Mutating a helical minibinder against a Rhabditophanes BTB domain-containing protein

The target, a BTB domain-containing protein from Rhabditophanes sp. KR3021: MATSMRCPNYEKLAEQNPFAIVELILTNGTIKVSRTVLSCQSDYFYALFKNDPTKDKFEIPQIELEHLKCYLEVMQKTETFVLDGESVFKLTTIQKELQSPYLESLIVNWLENNLEKSYLPIIHEGACNIPSQLLRQKTKKLIQDNFKVTSK

The starting design, a 64-residue minibinder: MDEIFEIARELFERIDRPGNRLSPEEVRRYREEIERIAREAGPDDPELQFKARLLRILLALFFN

Predicted starting complex, target first:
Amino acid sequence: MATSMRCPNYEKLAEQNPFAIVELILTNGTIKVSRTVLSCQSDYFYALFKNDPTKDKFEIPQIELEHLKCYLEVMQKTETFVLDGESVFKLTTIQKELQSPYLESLIVNWLENNLEKSYLPIIHEGACNIPSQLLRQKTKKLIQDNFKVTSK
Amino acid sequence: MDEIFEIARELFERIDRPGNRLSPEEVRRYREEIERIAREAGPDDPELQFKARLLRILLALFFN
């Protein structure tokens, strides 16, 4: 039922619409992706492809290939993909560029449930893009506790 | 160490005040003061360096 509405088959998508496949020229490499899939996932890609609908190559030197691969891996695996601190660092970095609502929710939810002092740099790097009041309050409390003297 | 705690107290007080904001100039002054304290302490005081990092995060999260 959940999969009957879409066909995520990359090969079939390419055959039906060859203009759906674009080459992204990134920092340290290139990758072929579906403009249709990325447009649905990311406000950045939606705007990029809408402005040049027939262009099949895009130079995006601000995005790292490793970070985009991590993003694609997460978004393509609909089952129990397990996030960890290393992956969340990469995703937080690329989220600054992609502005993906789904990815934002994943990062925020993971941090809300896994917040520790070692993950505070993730909060710092994403401060402008984290709208969760719960995460902001937990972060405030974690920092505040570090400035208190307590016997309990 | 007293200076970094005083800055923390001031920032938490400002966060808790409804409708209160720091001006861009105030944010810059706090950021510069935290950096000065960290620079003067050097690597010989890792606890102070960590607290300075925490306050930079607090500024970015609530006042940037």

The site was a largely helical patch near the target's C-terminal end, running from Lys117 to Thr150. Throughout, residues numbered above 100 are the target's, and those up to 64 are the binder's. All structures and outcomes described here came from computation, and none from experiment.

In the starting model, the binder's first helix laid Phe5 and Ala8 against Phe147, Phe12 against Lys140, Ile143 and Gln144, and Ile15 against Lys140. Asp16, in the following loop, formed a salt bridge with that lysine. The third helix ran across the site, from Phe50 beside Lys117 to Leu61 and Phe62 beside Arg136. Between them, Lys51, Leu54, Leu55, Ile57 and Leu58 covered His124, Ile143, Asn146 and Phe147. Each trial was compared with the parent, meaning the best design up to that point.

1. F12L, L55F and L58G together were predicted to be strongly deleterious. In the parent, Phe12 and Leu58 both rested on Ile143, and Leu55 on Phe147. The variant could not be placed reliably on the target, so it had no contacts to interpret. Shrinking two side chains around Ile143 may have hollowed out the interface, and glycine tends to destabilize a helix, but no single mutation could be blamed.

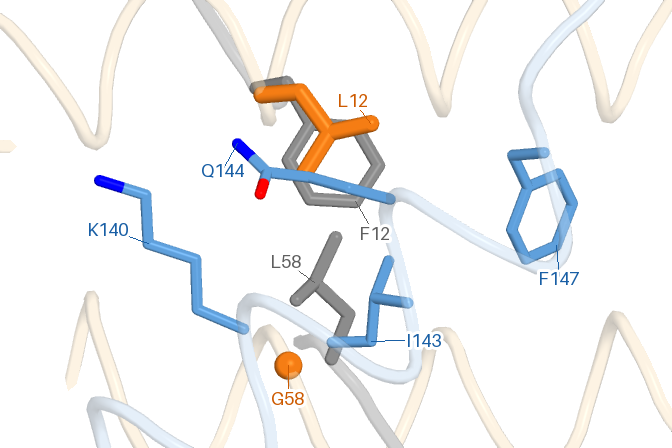
F12L and L58G are shown near target Lys140, Ile143, Gln144 and Phe147, with old side chains in gray, new ones in orange and target residues in blue. Each close-up shows one of several predicted models, with close polar atoms joined by dashes; the discussion ignores those that don't recur across predictions.

2. With L61Y, predicted affinity rose. Leu61, near the end of the third helix, had touched Ala127 and Thr139 and hydrogen-bonded to Arg136 through its own backbone. Tyrosine kept that bond and the Thr139 contact, and traded Ala127 for Ile123, Cys128, Leu135 and Arg136. Its side chain also hydrogen-bonded to the Arg136 backbone. The ring probably filled a mostly hydrophobic recess better than leucine had, while the hydroxyl found a polar partner. This design became the parent.

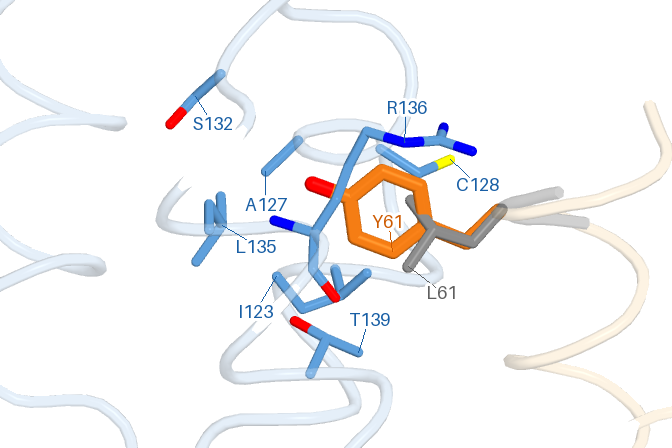
L61Y is shown among target Ile123, Ala127, Cys128, Leu135, Arg136 and Thr139.

3. L54A was predicted to be neutral. Leu54, on the third helix, had lain against Ile143, Asn146 and Phe147, whereas alanine reached only Ile143. Nearby, Phe50 picked up Leu120. That contact, or alanine's strong helical preference, may have offset the loss. Central as it looked, the leucine was dispensable in the model, though the parent was retained.

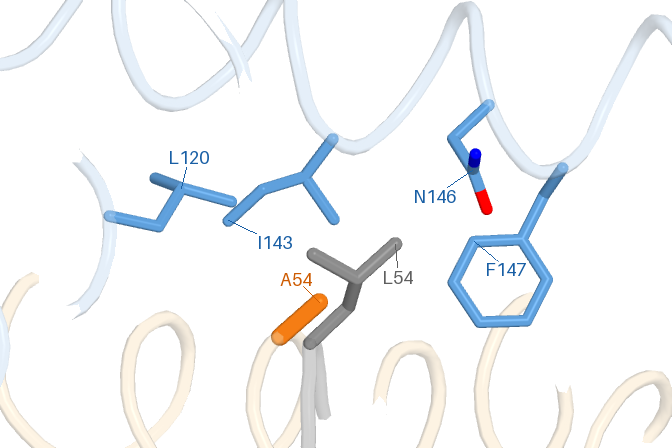
L54A is shown with target Leu120, Ile143, Asn146 and Phe147.

4. D16Y was predicted to bind worse. The loop aspartate's salt bridge with Lys140 gave way to a hydrogen bond from tyrosine to Gln144. Ile15 also left Lys140, and Tyr61 left Cys128, while Phe50, Arg53 and Leu54 came against Leu120. This suggested that the charge pair had helped seat the binder, and that the new contacts did not make up for it.

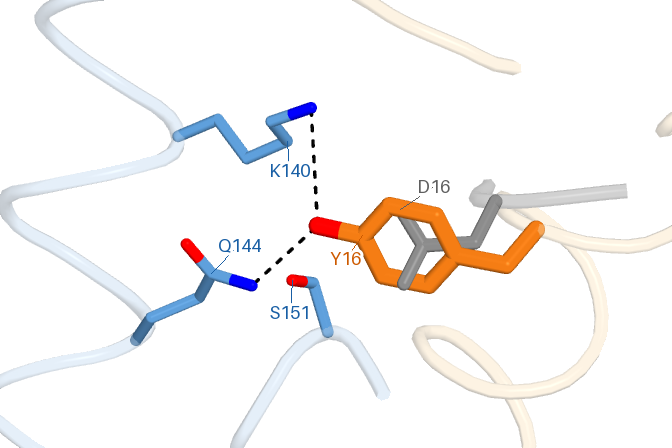
D16Y is shown with target Lys140, Gln144 and Ser151.

5. K51V was heavily disfavored by the calculation. In the parent, Lys51 lay along Phe147 and hydrogen-bonded to the backbone of Asn146. With valine, the model found no dependable binding arrangement. Valine is short, has no side-chain hydrogen-bond donor and suits helices poorly, any of which could have mattered. Because it was the only mutation, the trial marked position 51 as sensitive.

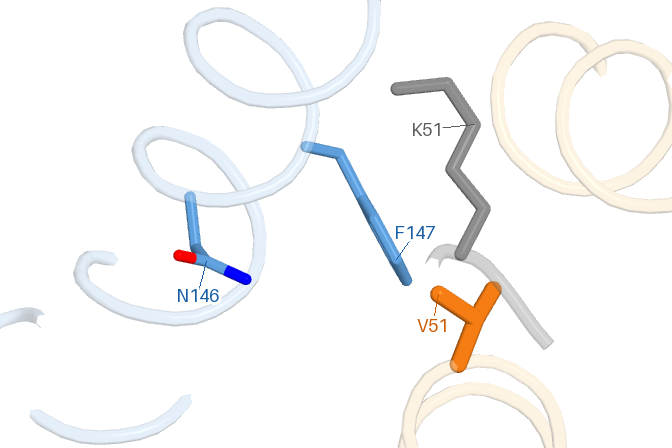
K51V is shown beside target Asn146 and Phe147.

6. Combining K51D, R53I and Y61V made the modelled interaction much weaker. Asp51 still touched Phe147, but hydrogen-bonded to Asn146 itself instead of to its backbone. Position 53 made no consistent contact as either arginine or isoleucine. Val61 kept its backbone bond to Arg136 and touched Ala127 and Arg136, but lost Ile123, Cys128, Leu135, Thr139 and the tyrosine's side-chain hydrogen bond. Phe50 gained Leu120. The changes at 51 and 61 were both plausible causes, and the trial could not separate them.

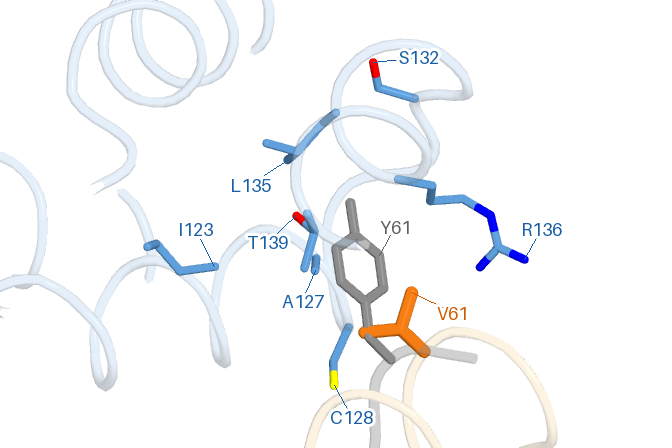
Y61V is shown among target Ile123, Ala127, Cys128, Leu135, Arg136 and Thr139.

7. F12Y left predicted affinity essentially unchanged. The ring on the first helix still sat against Lys140, Ile143 and Gln144, and tyrosine added hydrogen bonding to the target backbone in the Lys140 to Gln144 stretch. A hydroxyl gives up bonds to water when it enters an interface, which may be why there was no net gain. Phe12 stayed.

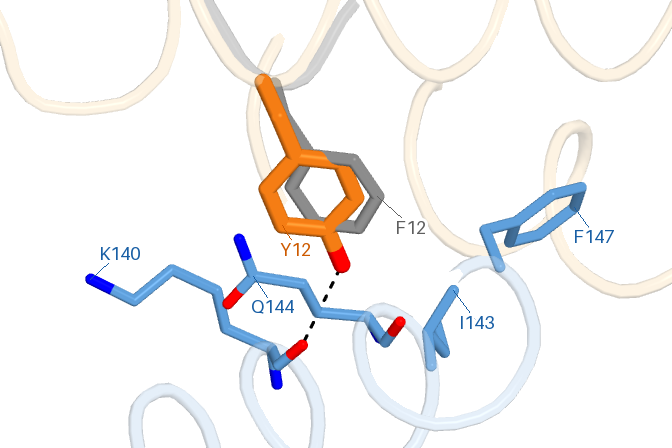
F12Y is shown with target Lys140, Ile143, Gln144 and Phe147.

8. A8E, D16E and L58F were predicted, as a set, to bind far worse. The parent residues had contacted Phe147, Lys140 and Ile143, respectively, and the variant's position on the target was too uncertain to show what replaced those contacts. Glutamate at 16 preserved the charge, whereas glutamate at 8 put a charge where a methyl group had met an aromatic ring. Phenylalanine at 58 may have crowded Ile143. These remained possibilities only.

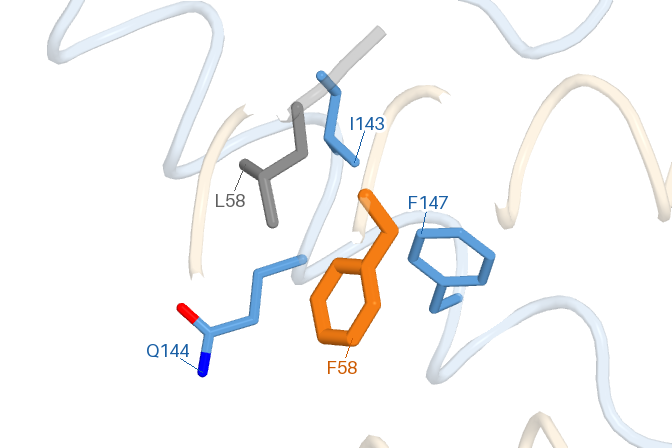
L58F is shown near target Ile143, Gln144 and Phe147.

9. Predicted affinity fell sharply with A8R, L55Q and Y61S. Ala8 and Leu55 had offered nonpolar surface to Phe147, and Tyr61 had occupied the recess by Ile123 and Leu135. No trustworthy complex emerged. Making all three positions more polar at once probably removed too much hydrophobic contact, although the share of each was unknown.

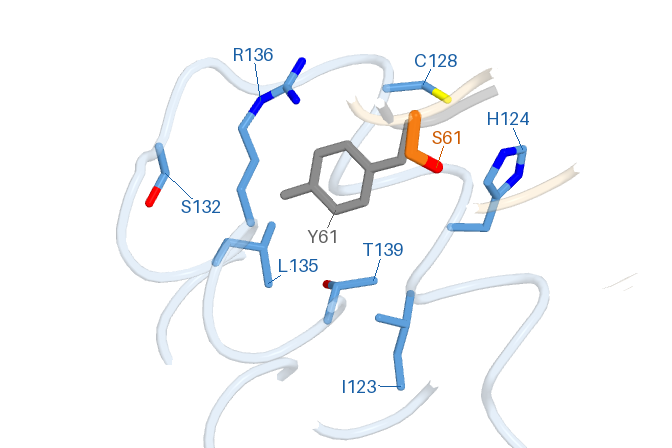
Y61S is shown among target Ile123, His124, Cys128, Leu135, Arg136 and Thr139.

10. The calculation was indifferent to F12Y, F50L and N64D together. Tyr12 again hydrogen-bonded to the target backbone and lay against Lys140 and Gln144, this time without Ile143. Leu50 touched Lys117 as phenylalanine had. The terminal Asn64 had only grazed Asn129, and aspartate made no lasting contact. With F12Y already neutral alone, positions 50 and 64 appeared tolerant of these substitutions. None was carried forward.

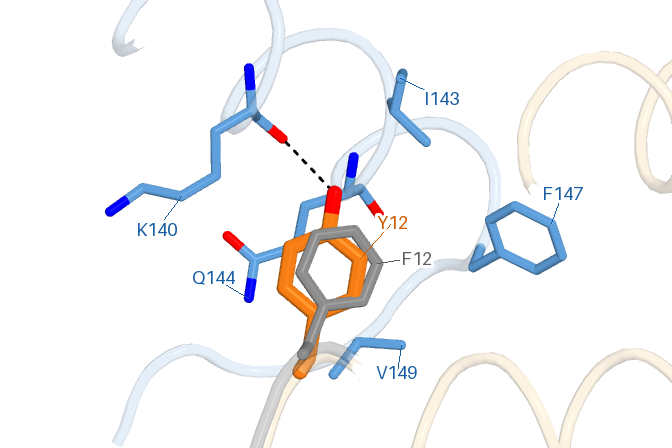
F12Y is shown alongside target Lys140, Ile143, Gln144, Phe147 and Val149.

11. K51R was predicted to be beneficial. Like lysine, arginine lay along Phe147, but its hydrogen bonding moved from the Asn146 backbone to the Phe147 backbone and to Thr150. The binder's Ile4 also came against Phe147. The longer side chain, with its broad guanidinium donor, seemed well suited to reaching the loop that follows the target helix. Arg51 joined Tyr61 in the new parent.

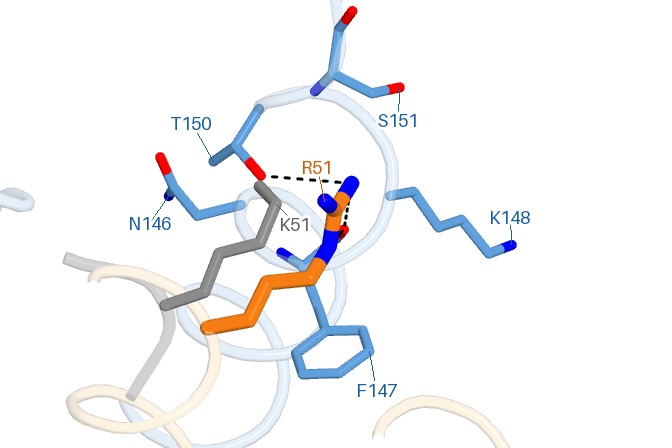
K51R is shown with target Asn146, Phe147, Lys148 and Thr150.

12. R51F was strongly disfavored by the calculation. Phenylalanine touched Asn146, Phe147 and Thr150, but could make none of arginine's hydrogen bonds. Farther along the helix, Ile57 lost Leu120 and Tyr61 lost Ile123, while Arg53 gained Leu120 and Tyr61 bonded to the Ala127 backbone. Together with the valine result, this implied that position 51 needed a long donor able to reach the target backbone, and that hydrophobic contact was no substitute.

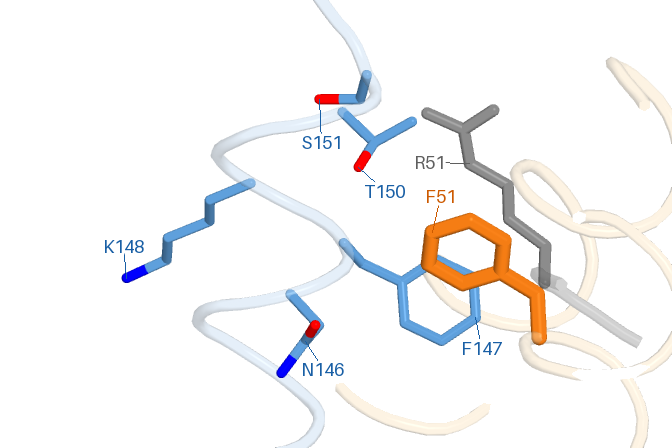
R51F is shown with target Asn146, Phe147, Lys148 and Thr150.

13. With R9D, R53L and L54M, the modelled interaction got stronger. Neither Arg9 nor Arg53 had held a consistent target contact. Asp9, on the first helix, now formed a salt bridge with Lys148, and Leu53 settled against Pro121 and His124. Met54 kept Ile143 and Phe147 and exchanged Asn146 for Leu120. Elsewhere, Phe5 gained Lys148, Phe12 gained Phe147 and Phe50 moved from Asn146 to Leu120, while Ile4 left Phe147 and Arg51 released Thr150. Removing two arginines opposite a lysine-rich site and extending the nonpolar face could both have helped, but no mutation was tested alone. All three entered the parent.

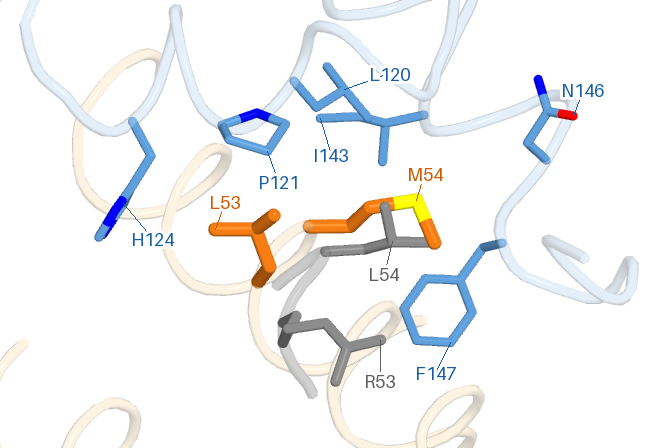
L54M and R53L are shown with target Leu120, Pro121, His124, Ile143, Asn146 and Phe147.

14. M54I, I57F and F62I were predicted to be severely deleterious. In the parent, Met54 and Ile57 shared Leu120 and Ile143, Ile57 also touched Ile123 and His124, and Phe62 lay on Arg136 and Lys140. The model could not settle on a bound position for the variant. All three replacements were hydrophobic, so shape was the likelier problem, whether from branching at 54, added bulk at 57 or the missing ring at 62.

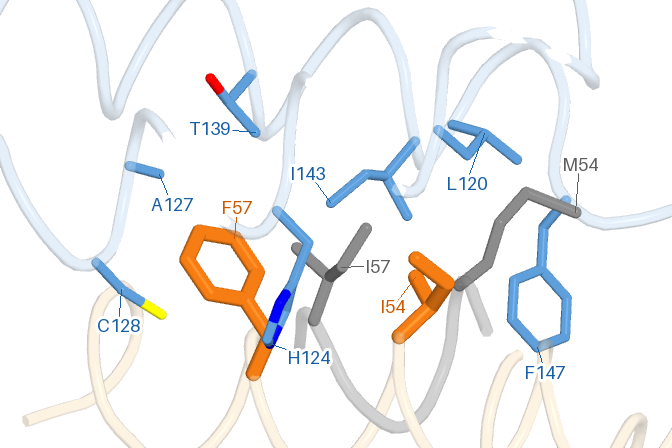
I57F and M54I are shown near target Leu120, His124, Ala127, Thr139, Ile143 and Phe147.

15. L55Y was predicted to bind much worse. Tyrosine still touched Phe147, as leucine had, but the surrounding interactions came apart. Phe5 and Asp9 both lost Lys148, and Arg51 lost its hydrogen bond to the Phe147 backbone. The larger, more polar side chain probably displaced this stretch of the target from the binder, so keeping its own contact counted for little.

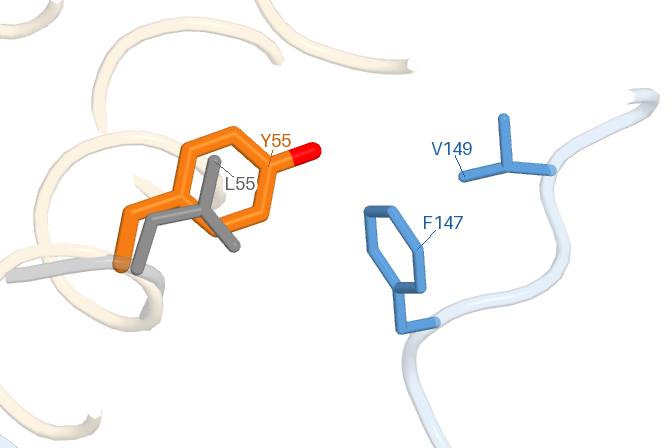
L55Y is shown beside target Phe147 and Val149.

16. R51K made no appreciable difference to predicted affinity. Arginine had been hydrogen-bonding to the backbone at Phe147 and Lys148, and lysine kept the Phe147 bond and lay against the same ring. Arginine's earlier advantage thus did not reappear, perhaps because its bond to Thr150 had already gone in trial 13. Either long, basic residue served in this background, and Arg51 was retained.

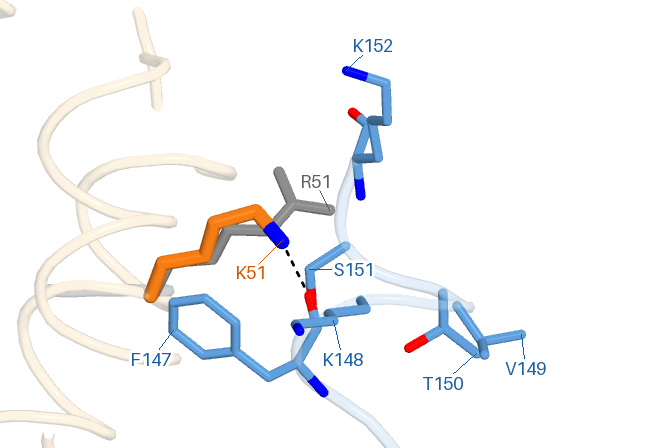
R51K is shown with target Phe147, Lys148, Val149 and Thr150.

The best design overall was that of trial 13, carrying R9D, K51R, R53L, L54M and L61Y. It was predicted to bind far better than the starting design, and its interface was modelled with confidence.

Its sequence: MDEIFEIADELFERIDRPGNRLSPEEVRRYREEIERIAREAGPDDPELQFRALMLRILLAYFFN

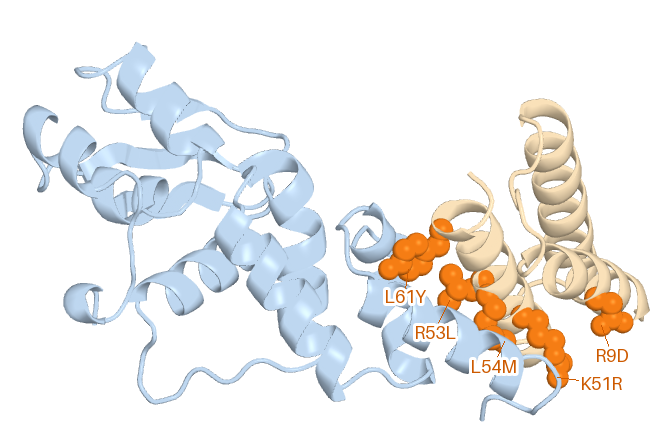
The whole final complex is shown with the target in pale blue, the binder in pale orange and the side chains that differ from the start as orange spheres.

For this target, the predictions favored a closely fitted hydrophobic face over Leu120, Ile143 and Phe147, with polar anchors around it. The clearest preferences were tyrosine at binder position 61, filling the recess by Ile123, Cys128 and Arg136, and arginine or lysine at 51, bonding to the backbone around Phe147. Leucine at 55 and aspartate at 16, opposite Lys140, were each favored over tyrosine. Aspartate at 9, leucine at 53 and methionine at 54 were favored as a group, while position 12 accepted either phenylalanine or tyrosine, and 54 had earlier tolerated alanine. The calculations argued against valine or phenylalanine at 51 and a bulky ring at 55. More tentatively, since these positions changed only in combination, they supported keeping a small residue at 8, aliphatic side chains at 57 and 58, and phenylalanine at 62.